Target, a Nudix hydrolase domain-containing protein from Lacticaseibacillus: MLVLQFYHGRLIWVHNVKRKWELTGGKLEPGETVIQAAVRESYEESGAIVEPSAISSLGYYVLPTGHVTAVVQAEVLCLEAIPATSETDDRRLLFAPLPDAEQSFHDHIYRQIFQHIGWPHE

Starting minibinder: MAREVREEPSDAERREVAEAARRAAERYGVRVVGAINFRYPDGSRVVVVKDDDDEFYRYYFPPR

Predicted complex (target, then binder):
């Protein structure tokens, strides 16, 4: 799943230790729902506390490999430190997307999601 | 319904993605390499089809 985390109108970007800047996401654990995964990954990757009731579905995307990624949007309740065991080592809260060159992925899927939700300037 | 978060696409959603990909391939002669299905609160969907040259094509599906 992929989660767009908003805190006071700013989108949370995370820096992956092996890549660059990206949005929070990951695979579901066995028996885990998309909502549960979004809550867990929000804390683990960005230190963001998200209540299940503040998560809404935007849809999903599929790549040629056949993998399906659920896309959700979340309103963040509060921020804590990123866990020391995280795959990410930094976060940024922004009113606009990072330049493409600073991002981990260059398939332009984020841009289509931003167009769908009307961000920035929501 | 607006609170439902799907883990997998429904059969109807899979058919919409396949239909959008087919329309894009026929109309533009492109190779489709991915798709995004967006859900709206009114029950409508927009399928965004991606080709192998990073171009995107949008197809609207009305509420049921």
């Amino acid at each position: 799943m992929l989660v767009l985390q908003f805190y006071h109108g700013r989108l949370i970007w995370v820096h992956n230790v092996k890549r660059k800047w990206e949005l929070t996401g990951g695979k579901l654990e066995p028996g885990e729902t998309v909502i549960q995964a979004a809550v867990r990954e929000s804390y683990e990757e960005s230190g963001a506390i998200v209540e299940p009731s503040a998560i809404s579905s935007l849809g999903y995307y599929v790549l040629p490999t056949g993998h399906v990624t659920a896309v959700v949007q979340a309103e963040v309740l509060c921020l804590e430190a990123i866990p020391a065991t995280s795959e990410t080592d930094d976060r940024r809260l922004l009113f606009a997307p990072l330049p493409d060159a600073e991002q981990s992925f260059h398939d332009h899927i984020y841009r289509q999601i931003f167009q769908h939700i009307g961000w920035p300037h929501e | 319904m607006a609170r439902e978060v799907r883990e997998e696409p429904s059969d109807a959603e899979r058919r919409e993605v396949a239909e959008a990909a087919r329309r894009a391939a026929e109309r533009y002669g492109v190779r489709v390499v991915g798709a995004i299905n967006f859900r709206y609160p009114d029950g409508s969907r927009v399928v965004v089809v991606k080709d192998d040259d990073d171009e995107f094509y949008r197809y609207y599906f009305p509420p049921r």

All structures and outcomes here are computed predictions, and none was measured in the lab.

Asp54, in the binder's third strand, rests against the target's His108. What does Asp54→Pro do?

Prediction: The mutant is level with the starting design by the score, so the start remains the baseline. Pro54 only grazes target Asp107 and His108, while binder Ile36 gains contact with target Ile109. Removing the charge seems insufficient to help.

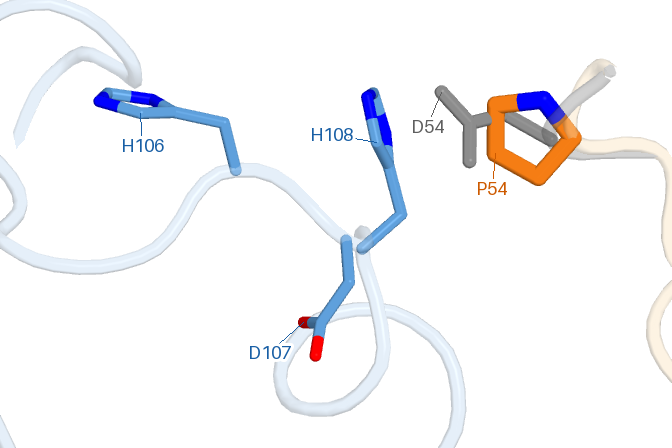
Asp54→Pro beside target His106, Asp107 and His108, with the old side chain gray, the new one orange and target residues blue. Throughout, dashed lines are the polar contacts of just the one model drawn; the discussion ignores those that don't recur across predictions.

Binder Phe56, on the same strand, lies against target His108 and Gln112. How does Phe56→Leu fare?

Prediction: It is far inferior by the score and is dropped. The binder has no reliable modelled position on the target. Leucine is hydrophobic too, but probably offers less support than a broad aromatic ring.

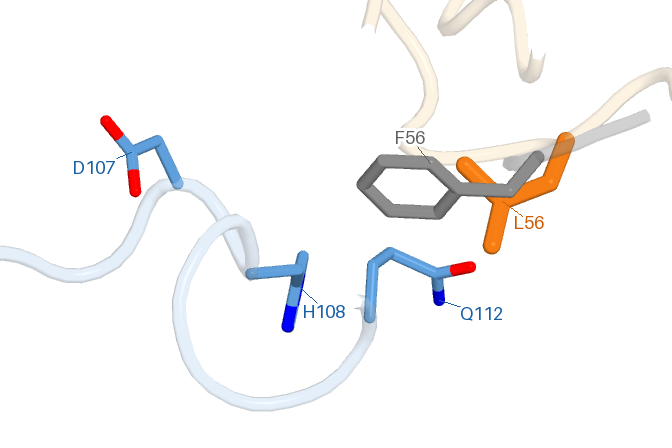
Phe56→Leu with target Asp107, His108 and Gln112.

Arg14, in the binder's first helix, brushes target Tyr60. What follows from Arg14→Phe?

Prediction: The score hardly moves, and the baseline stands. Phe14 meets target Val68, binder Val5 reaches target Ser56, and the backbone of binder Glu13 hydrogen-bonds to Tyr60. These additions apparently count for little.

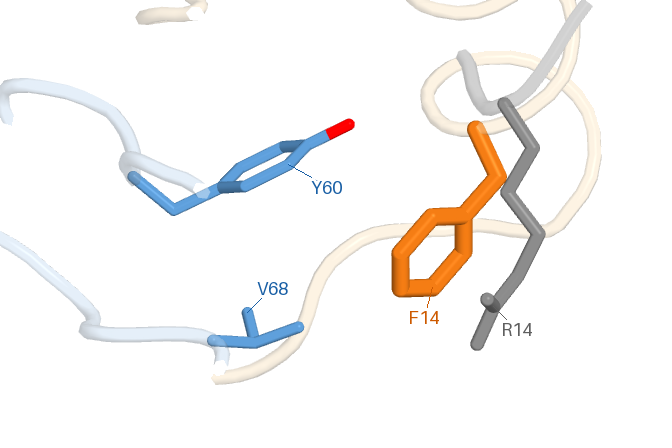
Arg14→Phe near target Tyr60 and Val68.

Binder Asp54 still sits against target His108. What about Asp54→Asn?

Prediction: This mutant is expected to be a much stronger binder and becomes the baseline. Asn54 hydrogen-bonds to the backbone of target His106 and nestles against Asp107 and His108. The amide may avoid repulsion from Asp107, but since uncharged proline brought no gain, its ability to donate a hydrogen bond probably matters too.

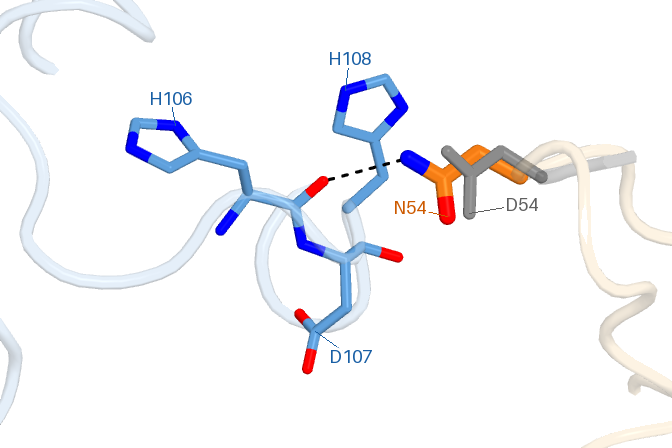
Asp54→Asn beside target His106, Asp107 and His108.

In the binder's first strand, Gly34 skims target Val62, Arg39 pairs its backbone with target Leu58 and leans on Tyr60, and Tyr40 lies against target His116 and hydrogen-bonds to it. What is the effect of Gly34→Ile/Arg39→Thr/Tyr40→Thr?

Prediction: A much weaker binder is expected, and the swaps are discarded. Ile34 reaches target Leu63, Pro64 and Ile109. Thr39 keeps the pairing and adds a backbone hydrogen bond to His116, but Thr40 hardly reaches that histidine, and binder Asn37 loses a hydrogen bond to Tyr60. Losing the tyrosine ring is a plausible cause, though no swap is isolated.

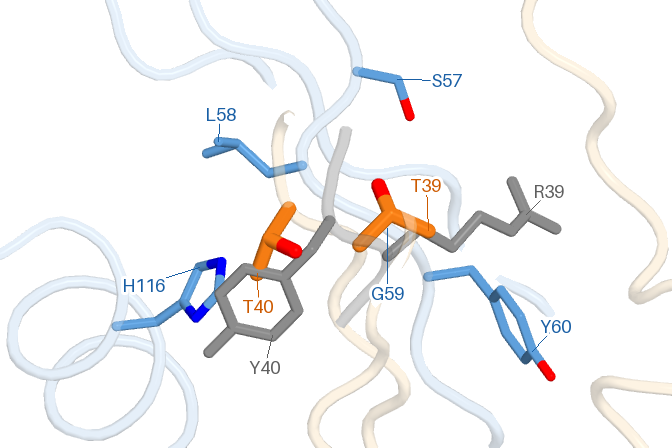
Arg39→Thr/Tyr40→Thr with target Ser57, Leu58, Gly59, Tyr60 and His116.

Lys50, in the binder's second strand, contacts target Asp107. How does Lys50→Arg compare?

Prediction: By the score it is far inferior, so lysine stays. Arg50 makes only glancing contact with target Pro64, Asp107 and Ile109. Binder Glu13 settles against target Tyr60, but binder Asn54 leaves His108. The charge is unchanged, which suggests that the bulkier guanidinium group fits this target loop poorly.

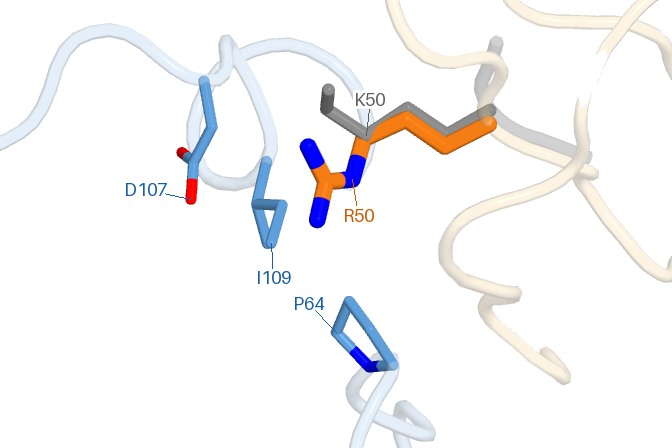
Lys50→Arg near target Pro64, Asp107 and Ile109.

Glu4, in the binder's N-terminal loop, has no lasting contact with the target. What happens with Glu4→Pro?

Prediction: The mutant is inferior by the score and is set aside. Pro4 makes no consistent contact either, so the contacts do not explain the decline.

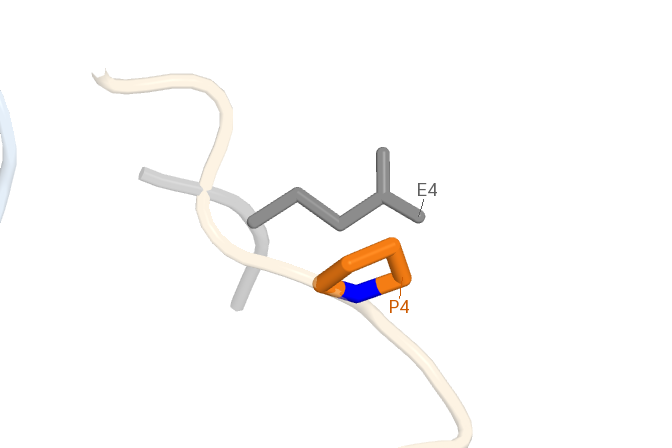
Glu4→Pro, with no target residue close enough to be drawn.

Glu13, in the binder's first helix, now only brushes target Tyr60. What does Glu13→Lys bring?

Prediction: Binding is expected to be much weaker, and the baseline holds. Lys13 lies against Tyr60 and hydrogen-bonds to it through the backbone, but the binder shifts position. Its Met1 and Val5 reach target Phe105 and Val68 respectively, while its Asn37 loses a hydrogen bond to Tyr60 and its Arg39 leaves that ring. The new contacts may come at the expense of a better arrangement.

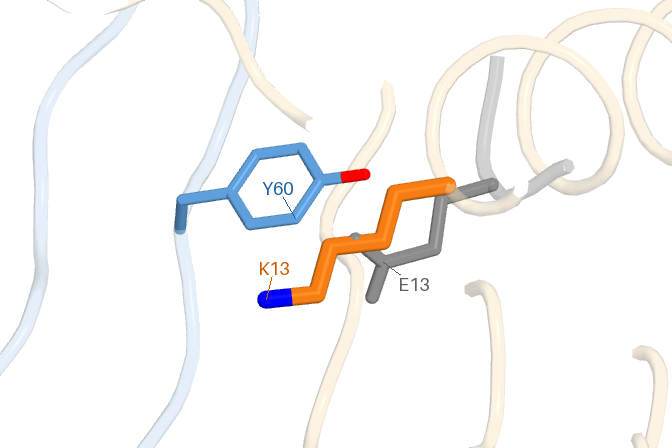
Glu13→Lys beside target Tyr60.

And if the same binder glutamate, lightly touching target Tyr60, undergoes Glu13→Asn?

Prediction: The mutant is far inferior by the score, and Glu13 stays. Asn13 sits more firmly against Tyr60, which does not account for the loss. Both replacements remove a negative charge, so that charge may matter here.

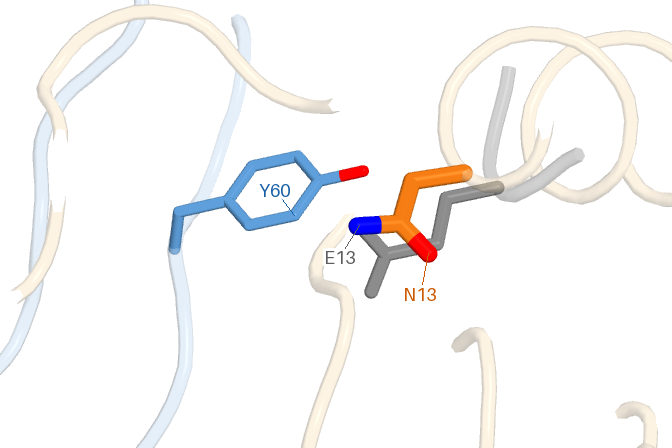
Glu13→Asn beside target Tyr60.

Phe38, in the binder's first strand, rests on Gln112, Ile113 and His116 of a target helix. Where does Phe38→Ile lead?

Prediction: It gives what should be a far weaker binder and is not kept. No dependable bound arrangement emerges. A shorter, branched side chain probably cannot cover the helix surface as the flat ring does.

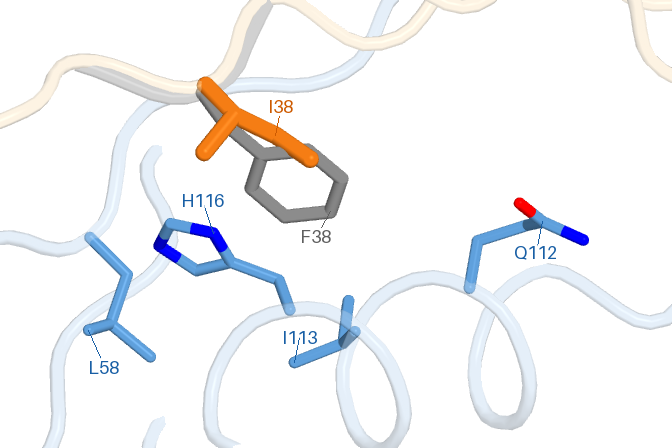
Phe38→Ile with target Leu58, Gln112, Ile113 and His116.

Binder Arg39 pairs its backbone with target Leu58 and leans on Tyr60. How does Arg39→Leu turn out?

Prediction: Superior by the score, this mutant becomes the baseline. Leu39 keeps the pairing, lies over target Gly59 and forms a backbone hydrogen bond to His116. Binder Arg6 and Glu7 gain hydrogen bonds to target Tyr60 and Val34 respectively, although binder Asn37 loses its side-chain contacts with Tyr60. A compact nonpolar residue may suit the surface left open by glycine.

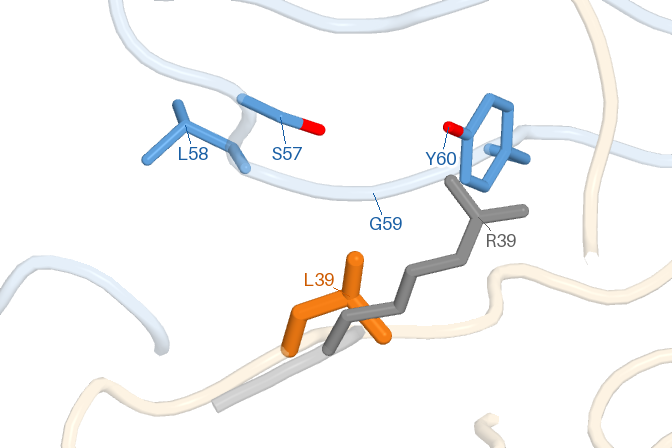
Arg39→Leu with target Ser57, Leu58, Gly59 and Tyr60.

Glu8, in the binder's N-terminal loop, grazes target Tyr60 and Val68. What comes of Glu8→Val?

Prediction: The expected result is a weaker binder, so glutamate remains. Val8 touches the same residues just as faintly, leaving the reason unclear.

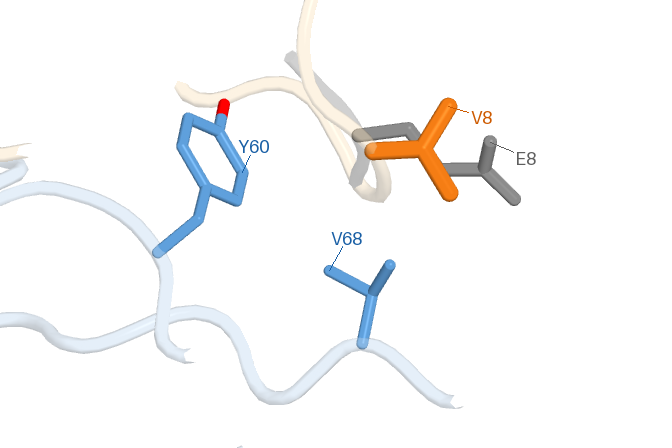
Glu8→Val near target Tyr60 and Val68.

Asn37, in the binder's first strand, now holds target Tyr60 through backbone pairing alone. What does Asn37→Leu change?

Prediction: A stronger binder is expected, and the swap joins the baseline. The pairing persists. Binder Glu7 gains contact with target Leu28 but loses its hydrogen bond to Val34, and binder Val5 leaves target Ser56. Leucine generally suits a strand better than asparagine and may steady this one, though the contacts offer no clear explanation.

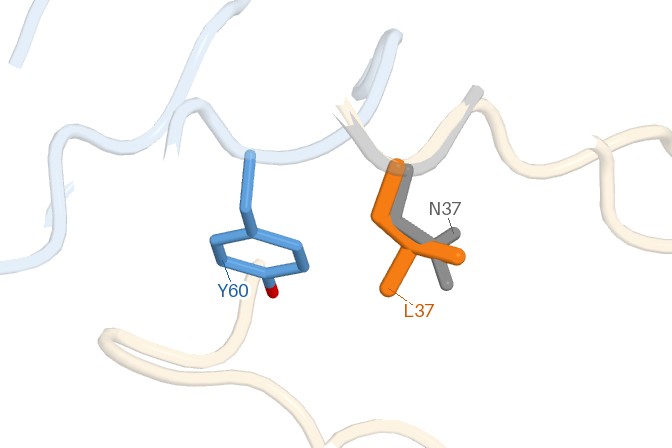
Asn37→Leu beside target Tyr60.

Next door, binder Ile36 fits against target Tyr61, Ile109 and Gln112. What is the outcome of Ile36→Leu?

Prediction: The two designs are about equal by the score, and the baseline is unchanged. Leu36 meets the same residues, so this largely hydrophobic patch seems to accept either shape.

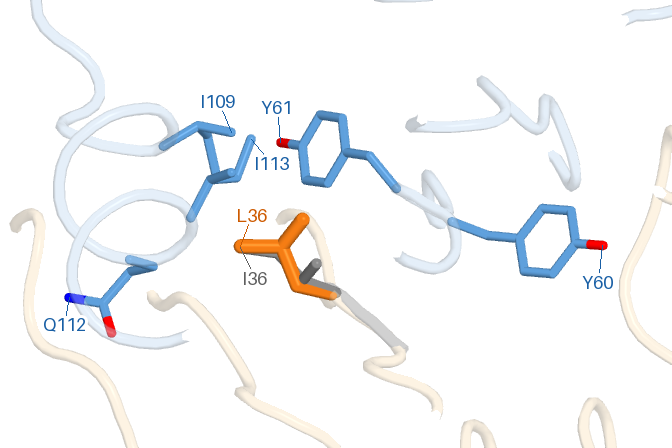
Ile36→Leu with target Tyr60, Tyr61, Ile109, Gln112 and Ile113.

In the binder's N-terminal loop, Arg3 skims target Ile35 and Glu4 has no steady partner, while binder Ile36 contacts target Tyr61, Ile109 and Gln112. How does Arg3→Leu/Glu4→Pro/Ile36→Leu perform?

Prediction: It is superior by the score, and all three swaps enter the baseline. Leu3 pairs its backbone with target Ser57, Pro4 brushes that serine, and Leu36 keeps the old contacts. Binder Val5 settles against target Ile55, Ser56 and Val72, while binder Glu7 leaves Leu28. A better-seated N-terminus is a likely reason. Still, Arg3→Leu is not tested alone, and Glu4→Pro was unfavorable in an earlier baseline, so the credit goes to the combination.

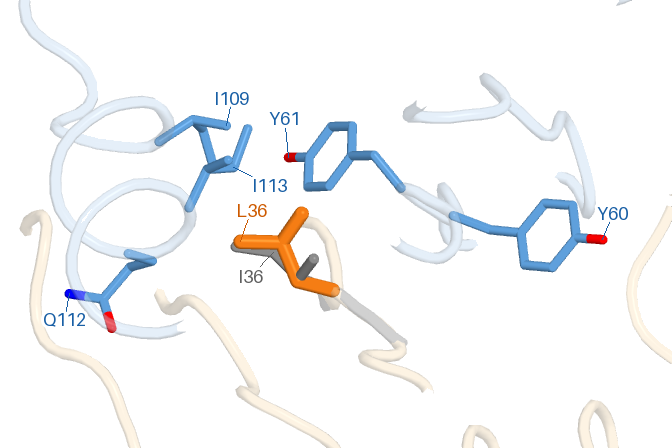
The Ile36→Leu swap of this mutant, with target Tyr60, Tyr61, Ile109, Gln112 and Ile113.

Arg14, in the binder's first helix, now grazes target Gly66 and Val68. What does Arg14→Lys do?

Prediction: Expected binding is much the same, and arginine stays. Lys14 has no persistent target contact. Together with the phenylalanine result, this suggests a tolerant, peripheral position.

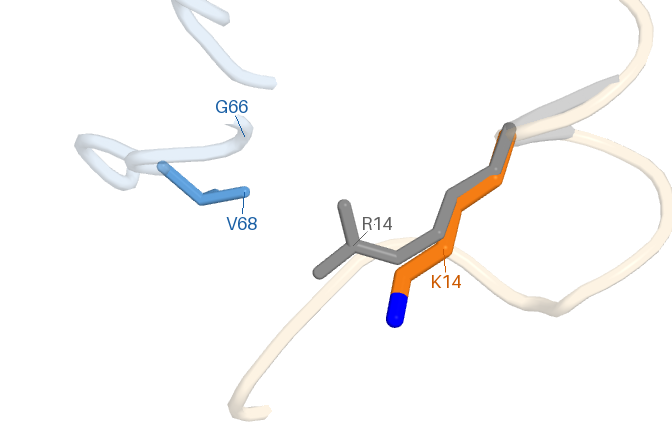
Arg14→Lys near target Gly66 and Val68.

Binder Glu7 lies against target Thr33 and Val34 and hydrogen-bonds to the Val34 backbone. Binder Pro9 rests on target Tyr60 and Val68, and binder Phe56 on target His108 and Gln112. What follows from Glu7→Lys/Pro9→Ile/Phe56→Leu?

Prediction: The mutant is inferior by the score and is not adopted. Lys7 moves to target Leu28, while Ile9 and Leu56 keep their predecessors' partners. Binder Pro4 and Arg6 gain contacts with target Tyr60, and binder Lys50 hydrogen-bonds to Tyr61. However, binder Leu3 unpairs from target Ser57, and binder Val5 leaves Ile55 and Val72. The loosened N-terminus may be responsible, but Phe56→Leu was harmful alone and could contribute even with its contacts retained.

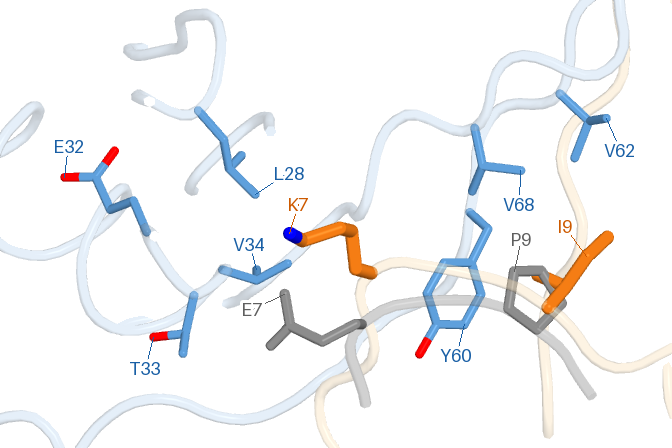
Glu7→Lys/Pro9→Ile with target Leu28, Glu32, Thr33, Val34, Tyr60, Val62 and Val68.

Binder Phe38 still covers target Gln112, Ile113 and His116. How does Phe38→Tyr fare?

Prediction: It is expected to bind more weakly, so phenylalanine stays. Tyr38 hydrogen-bonds to the Gln112 backbone and keeps His116, but loses Ile113. Binder Val5, Glu8 and Leu39 also lose contacts with target Val72, Tyr60 and Gly59 respectively. Given the isoleucine result, this site seems to prefer a ring that is entirely nonpolar.

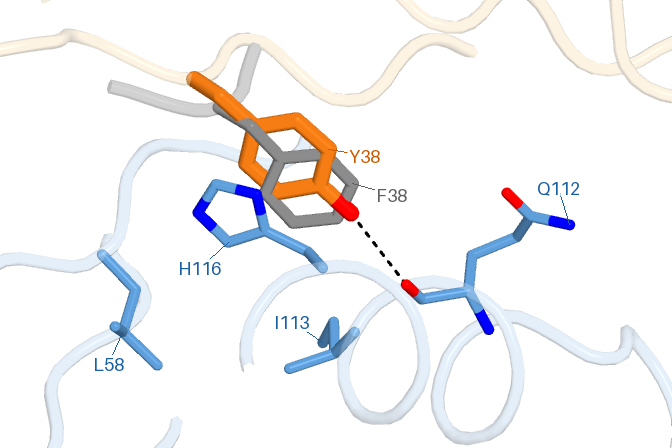
Phe38→Tyr with target Leu58, Gln112, Ile113 and His116.

Ala2, near the binder's N-terminus, lightly touches target Ser56. What about Ala2→Glu?

Prediction: The score is essentially unchanged, as is the baseline. Glu2 touches Ser56 just as lightly, probably because this position lies at the rim of the interface.

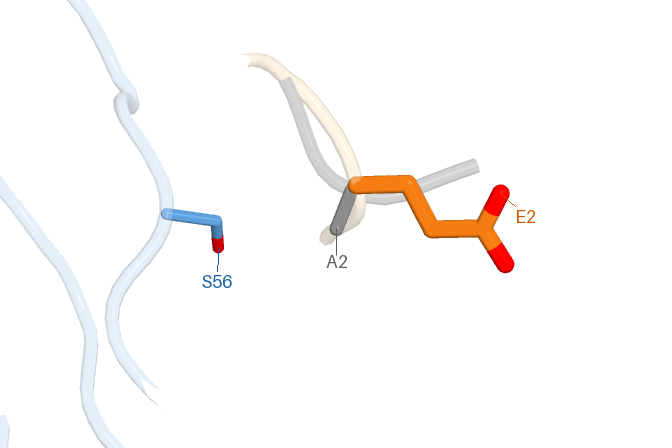
Ala2→Glu near target Ser56.

The best design overall carries Arg3→Leu/Glu4→Pro/Ile36→Leu/Asn37→Leu/Arg39→Leu/Asp54→Asn. It is far superior to the start by the score, and its interface is predicted with confidence.

Final sequence: MALPVREEPSDAERREVAEAARRAAERYGVRVVGALLFLYPDGSRVVVVKDDDNEFYRYYFPPR

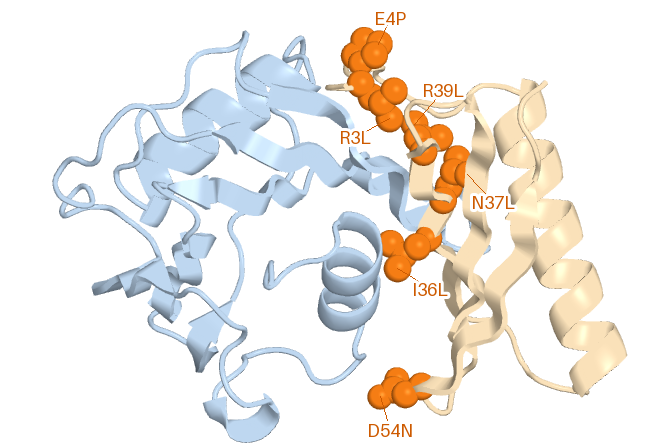
The whole final complex, with the target pale blue, the binder pale orange and side chains that differ from the start as orange spheres.

The predictions favor a binder that extends the target's sheet, with binder positions 35, 37 and 39 pairing with target Val62, Tyr60 and Leu58. Leucine is preferred to the original polar residues at 37 and 39. Against the target helix, they favor leucine or isoleucine at binder position 36 and phenylalanine at 38. Binder Tyr40 hydrogen-bonds to target His116, and binder Arg58 to Gln112 and Gln115, though neither is tested alone.

Around target His106 to His108, the favored binder residues are a neutral amide at 54, lysine at 50 and an aromatic ring at 56. The binder's N-terminal loop appears to do best lying along the target, with Leu3 paired to target Ser57, Val5 in a largely hydrophobic patch and Glu7 bonded to the backbone of target Val34. Binder positions 2 and 14 tolerate the changes tried.

The predictions argue against replacing binder Phe38 or Phe56 with aliphatic residues, adding a hydroxyl at 38, putting arginine at 50 or giving up the glutamates at 8 and 13. They also caution against judging a swap by its new contacts alone, since several mutants gain contacts and are still expected to bind more weakly.